# Shaping a nanobody against a bacterial dehydrogenase domain

The target is a bacterial NAD/NADP octopine/nopaline dehydrogenase, alpha-helical domain protein: MSSIFDMPCKSLPNYLSVTLTPSNPIFHTSRLYSIFKDWHEGITYPRNILFHEEWNNEASEIMIACDNELQSLCNKIPLDLSSVESLQDYYESHFPREMTNKIRSIKAFKGLKSPMIEIENRWIPDWNSRYFIADFNYELKVIKDISDLFAVPTPTIYMLWQWYCENTENNDSSFF

The starting binder is a nanobody (VHH): EVQLVESGGGLVQAGGSLRLSCVASGILSDSTIMAWYRQPPGNERDWVATIGSSSTYYADSVKGRFTVSRDNAKNTLYLQMNSLEPEDTATYYCWDTLRQIWGQGTLVTVSS

The predicted pose of the binder on its target:
Amino acid sequence: MSSIFDMPCKSLPNYLSVTLTPSNPIFHTSRLYSIFKDWHEGITYPRNILFHEEWNNEASEIMIACDNELQSLCNKIPLDLSSVESLQDYYESHFPREMTNKIRSIKAFKGLKSPMIEIENRWIPDWNSRYFIADFNYELKVIKDISDLFAVPTPTIYMLWQWYCENTENNDSSFF
Amino acid sequence: EVQLVESGGGLVQAGGSLRLSCVASGILSDSTIMAWYRQPPGNERDWVATIGSSSTYYADSVKGRFTVSRDNAKNTLYLQMNSLEPEDTATYYCWDTLRQIWGQGTLVTVSS
């Protein structure tokens, strides 16, 4: 199969606009890293950490950095990708503390738990959850591969991807 | 208003070592994600290393030879470069991922 850029020119902006939409691959992966960055085999947590209600400034910093990198990628691609809205604009929050307060305030997110498994009254990350598998392997990885294709620096997105690979023993094969 | 200033570059023989510094005019927190890039003569900037709050990541070409670290009390990011090779010749830049700012760069020349 040739690269995705062998598609007819008219359909390519729609494909990239959907593929580069940041909601899951930037939002979820930033938060997962912020919760589990220090985890290794043998570490357990005393409870399930609430995903949004306990959102912290580190998650916001990572998400804003990834969001900036994604927008830089959209600007580098010689196509009209103006329909790809940044998370900063969507949440009307451009600084980490604003973003943290915004995400914590959304009633629809109240009570939502992190992807964790309970074992003997302790909790560990559920690496088989859709939060990990789908968001990293099928969304973040694709964004990273596109950024490599266009030679756009994405050190934060790359850091999240490498962190995931180290914890799940994935290889770093290019999608393209 | 935040500025990054790299220093510590210079001429070094192959096999030698250098330590680069990147001083920020603003506050660096433990959670600030910083990176080192390098630009070989006539080429684009290549990623070298990233430092997050609890982990570090390296390009394959520098793993085992380079170590990134930070001292938040001094608002300073470091790159320790050991076992330098002529291919490491480049201008080295630090990058603040959140604020999207580059330093001015410091030149490293590795002679054979």

The site is largely helical. It includes an acidic stretch of the target (E58, E61, E69) and a more hydrophobic one (P153 to W163), with target Y33 and K37 nearby. The nanobody meets it with all three CDR loops and part of its framework.

All structures and binding effects here come from computation, and none has been tested in an experiment. Numbering runs sequentially along each chain, and residues belong to the binder unless assigned to the target. Each mutant is built on and compared with the baseline, the best design so far.

## CDR2 and its neighboring loops

Could G52->A with S55->L give the binder a tighter hold? No, the predicted hold is far looser. In the baseline, G52 grazes target Y33 and M159, and S55 hydrogen-bonds to that tyrosine. Leucine lacks serine's hydroxyl and both substitutions add bulk, but the mutant has no reliable placement to show which matters.

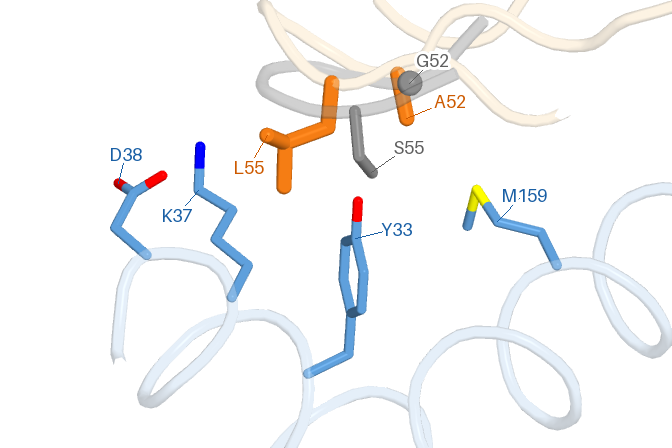
G52->A and S55->L are shown with old side chains in gray, new ones in orange, and target Y33, K37, D38 and M159 in blue. Throughout, dashed lines are the polar contacts of just the one model drawn; the description keeps to bonds found in a majority of the models.

What impact do G52->H and T97->S have on binding strength? Computed strength increases, and this mutant becomes the baseline. H52 rests against target E58 and I62 and hydrogen-bonds to target E61, which glycine does not reach. S97, like the threonine, makes only glancing contact. The binder shifts: A35 and W47 meet target P155, and Y37 bonds to the backbone of target T154, while S31 and I33 lose contacts. Histidine plausibly suits this acidic surface, though either substitution may contribute.

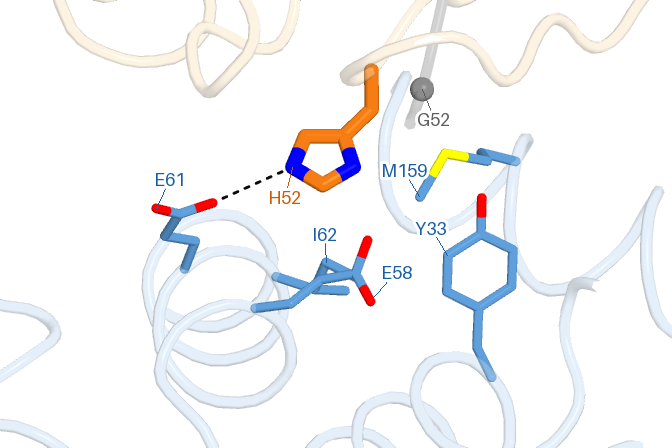
G52->H is shown with target E58, E61 and I62.

Is binding diminished in the mutant with S31->D and Q100->F? Yes, it is predicted to be greatly diminished, with no dependable bound structure. S31 lies near target E61, which could repel an aspartate. Q100 hydrogen-bonds to target S72 in the baseline, something a phenylalanine side chain cannot do.

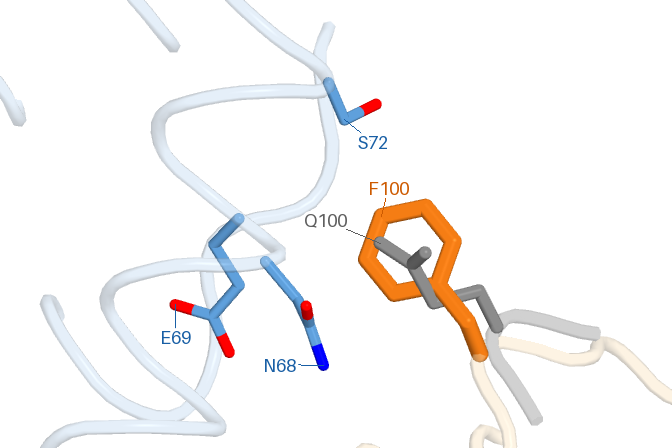
Q100->F is shown with target N68, E69 and S72.

Can L98->N be regarded as beneficial for engaging the target? Yes, it is modeled as beneficial and is carried forward. Since the binder's shift, L98 has no lasting target contact, and neither does N98. The benefit may be indirect, as S97 gains a hydrogen bond to target E69 and E44 settles against target A151.

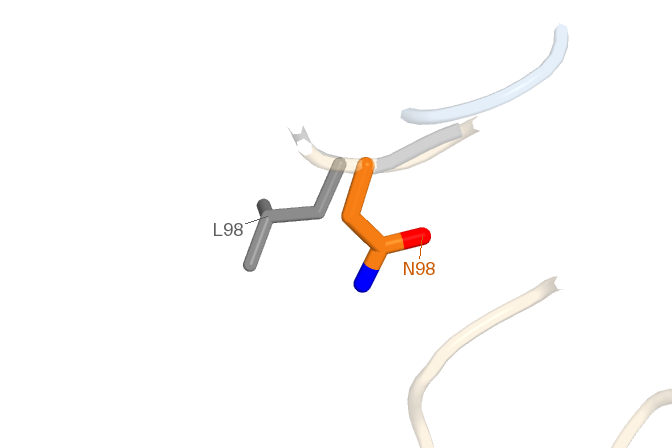
L98->N is shown, with no target residue close enough to draw.

## CDR2 and CDR1 around target Y33 and P155

With S53->D and Y57->W, is binding tightened or loosened? Greatly loosened, by the look of the prediction. Where S53 only brushes target K37, D53 forms a salt bridge, but it also approaches the like charge of target D38. W57 keeps tyrosine's packing partners and moves its hydrogen bond from target Y33 to target E166. Although S31 and H52 gain bonds, A35, Y37 and W47 lose contacts at target T154 and P155, which may outweigh the gains.

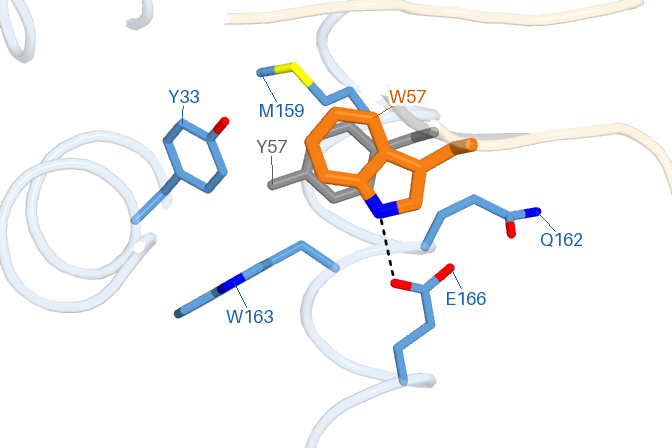
Y57->W is shown with target Y33, M159, Q162, W163 and E166.

Would you agree that S55->W with Y58->N makes a better binder than the baseline? No, it is expected to bind worse. W55 turns serine's faint contact into packing against target K37 and a hydrogen bond to target D38, and position 58 keeps its backbone bond to target Q162. The cost may lie elsewhere, since Y37, E44 and H52 lose packing against target P155, A151 and E58, respectively.

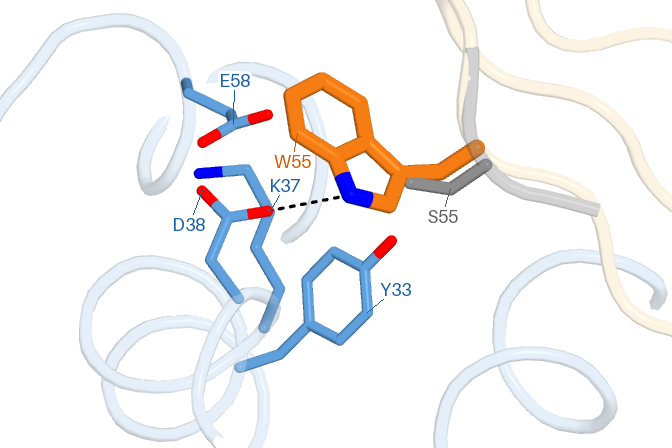
S55->W is shown with target Y33, K37, D38 and E58.

Could A35->E and S55->P tighten the hold? No, the computed hold is much looser, and the binder's position becomes uncertain. Small A35 sits against target P155, probably a poor place for a longer, charged side chain. S55 only skims target Y33 and K37, but proline could distort its loop.

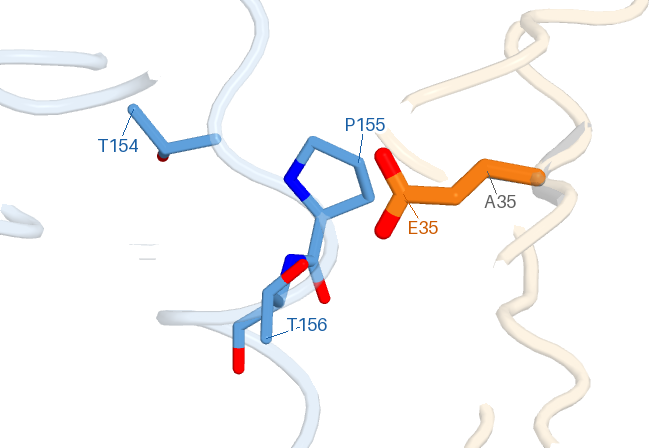
A35->E is overlaid on the baseline pose beside target T154, P155 and T156.

How does Y57->N affect binding strength? Predicted strength falls sharply, and no convincing complex emerges. Y57 lies against target Y33, M159, Q162 and W163 and hydrogen-bonds to the first of these. This lone substitution suggests that a short, polar side chain cannot replace the ring's broad contact.

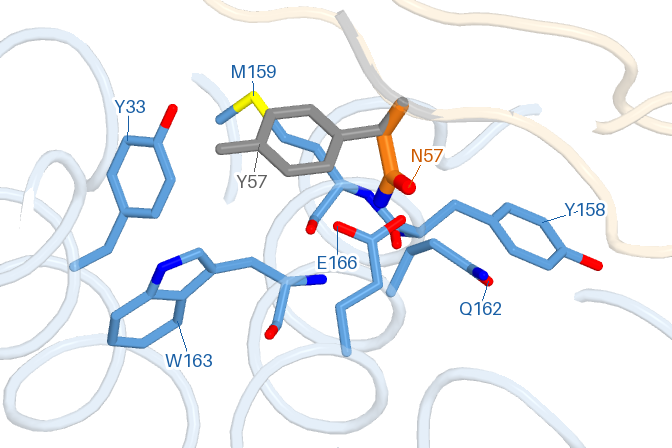
Y57->N is overlaid on the baseline pose beside target Y33, M159, Q162 and W163.

## The loops facing target E69 and M159

Is binding diminished by I33->R with S97->M? Yes, severely so in the prediction, which cannot place the binder reliably. In the baseline, I33 touches target T156 and S97 hydrogen-bonds to target E69. Methionine cannot donate that bond, and both longer side chains may crowd the interface.

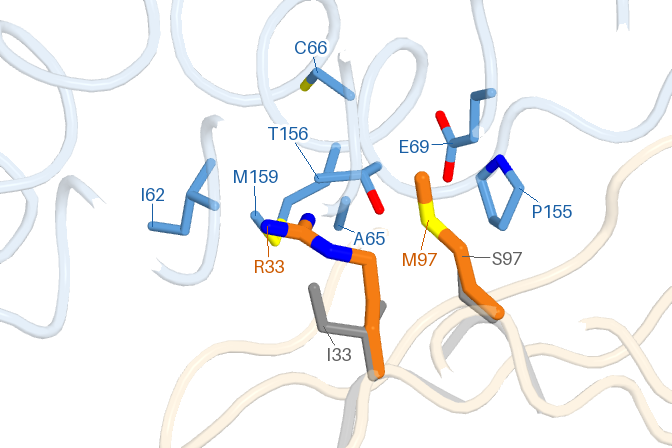
I33->R and S97->M are overlaid on the baseline pose near target I62, E69, P155 and T156.

Are Y57->V and S97->H beneficial for engagement? No, the pair is computed to be highly detrimental, leaving the bound arrangement unresolved. Valine removes the ring lying against target Y33 and W163, while histidine may be too large to copy serine's bond to target E69.

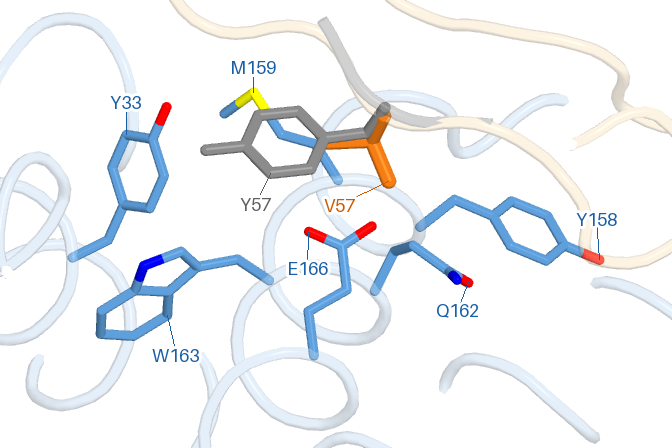
Y57->V is overlaid on the baseline pose beside target Y33, M159, Q162 and W163.

With S31->N and Y57->V, does binding tighten or loosen? It loosens greatly, judging by the model. N31 touches target E61 just as serine does. V57 still reaches target M159 and Q162 but loses target Y33 and W163. The binder shifts, giving up contacts that include S97's bond to target E69. The missing ring is the likelier cause, although valine is not tested alone.

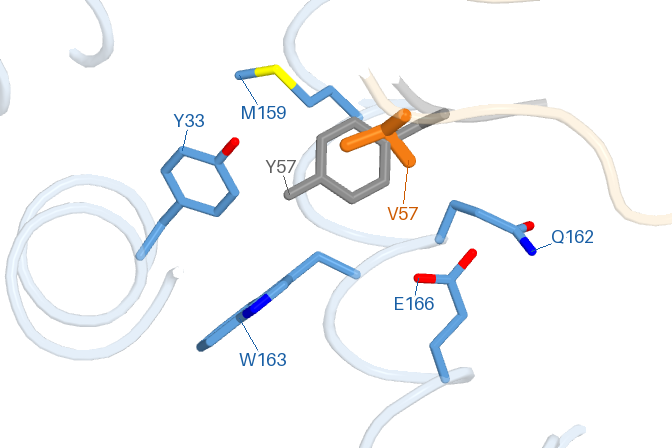
Y57->V is shown with target Y33, M159, Q162, W163 and E166.

Is it fair to claim that S97->K improves on the baseline? No, this mutant is predicted to bind far worse and has no trustworthy placement. Lysine might seem a natural partner for target E69, to which serine bonds. The result suggests that limited room matters more here than complementary charge.

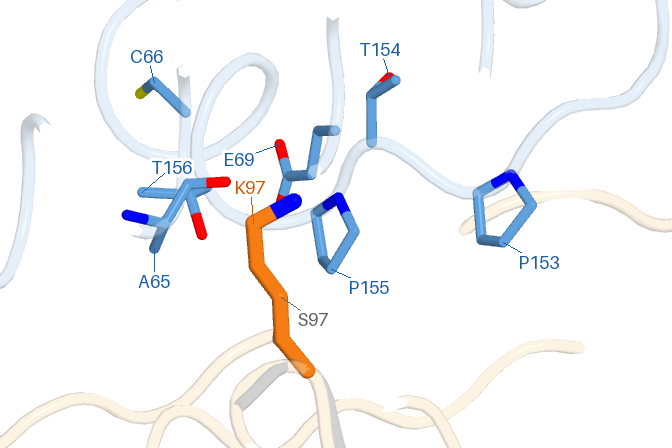
S97->K is overlaid on the baseline pose near target A65, E69, P155 and T156.

## The loops facing target E58 and E61

Could S53->R with Y58->R give a tighter hold? Yes, the modeled hold is tighter, and both join the baseline. S53 only brushes target K37, whereas R53 lies along target E58 and forms a salt bridge with target E61. H52 adds packing against that glutamate, and S55 bonds to target Y33 and K37. Position 58 loses its backbone bond to target Q162, and Y57 its bond to target Y33. Charge pairing at R53 is a plausible explanation, but the two substitutions are not separated.

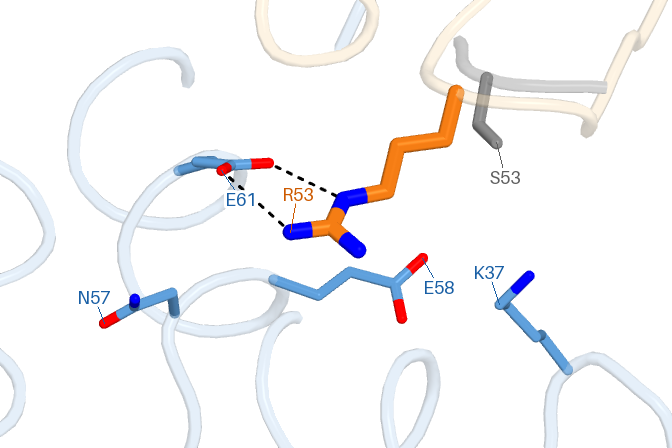
S53->R is shown with target K37, N57, E58 and E61.

What does H52->S do to binding strength? Predicted strength decreases, so histidine stays. H52 contacts target E58, E61, I62 and M159, while serine merely grazes target Y33 and M159. It appears too short to fill the space or keep the hydrogen bond to target E61.

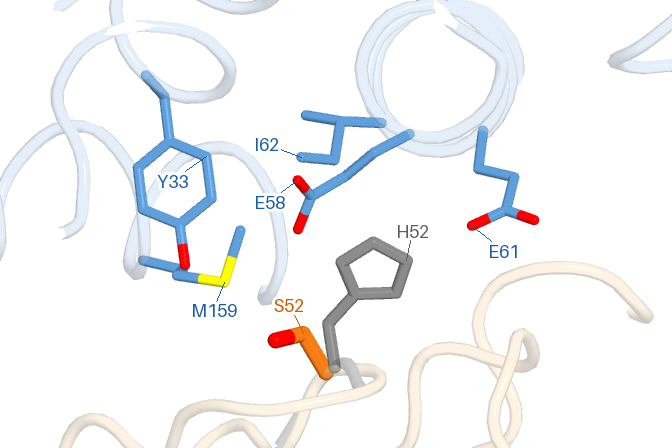
H52->S is shown with target Y33, E58, E61, I62 and M159.

Is binding diminished with S31->R and R53->S? Yes, it is computed to be diminished. R31 adds a salt bridge to serine's contact with target E61, while S53 loses arginine's contacts. H52 also lets go of target E61, and S55 loses its bond to target Y33. A positive charge seems to serve better at position 53 than at 31.

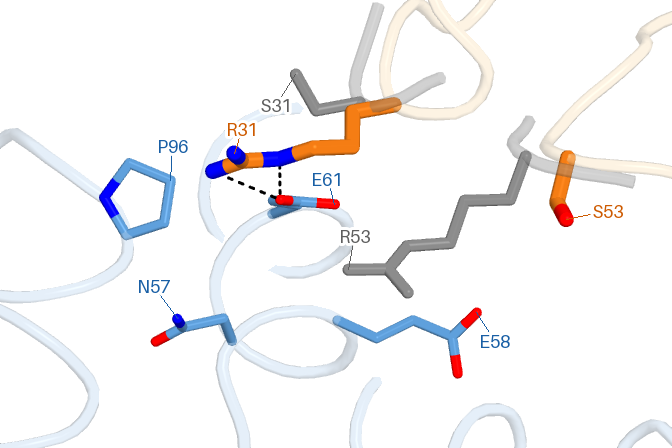
S31->R and R53->S are shown with target N57, E58, E61 and P96.

## The whole interface

The best design carries G52->H, S53->R, Y58->R, T97->S and L98->N, and is predicted to bind far better than the starting nanobody.

Its sequence is: EVQLVESGGGLVQAGGSLRLSCVASGILSDSTIMAWYRQPPGNERDWVATIHRSSTYRADSVKGRFTVSRDNAKNTLYLQMNSLEPEDTATYYCWDSNRQIWGQGTLVTVSS

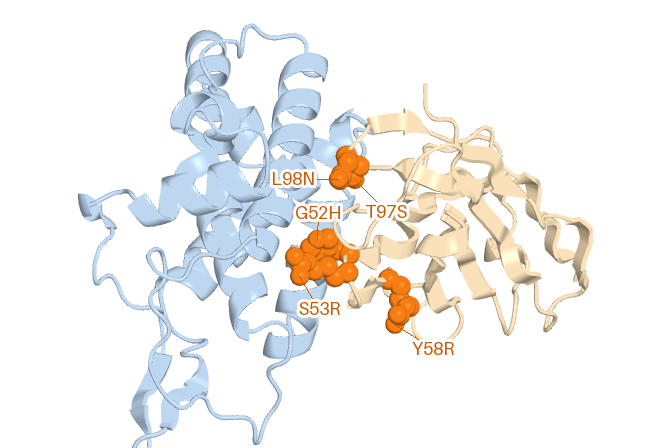
The final complex shows the target in pale blue, the binder in pale orange and side chains that differ from the start as orange spheres.

Along the target's acidic stretch, the predictions favor histidine at 52 for packing and hydrogen bonding, arginine at 53 for a salt bridge, and a small hydrogen-bond donor, serine, at 97. Beside it, asparagine is preferred to leucine at 98, and Q100 bonds to target S72.

On the hydrophobic stretch, they favor tyrosine at 57, with A35, Y37, W47, T50, W95 and W102 gathered around target P153 and P155. Nearby, a small, polar S55 bonds to target Y33 and K37.

The predictions argue against shrinking Y57 or H52 and against enlarging S97. Paired substitutions also warn, less directly, against replacing S55 or putting acidic side chains at 31, 35 or 53. New local contacts appear to be a poor trade when the packing around target P155 loosens.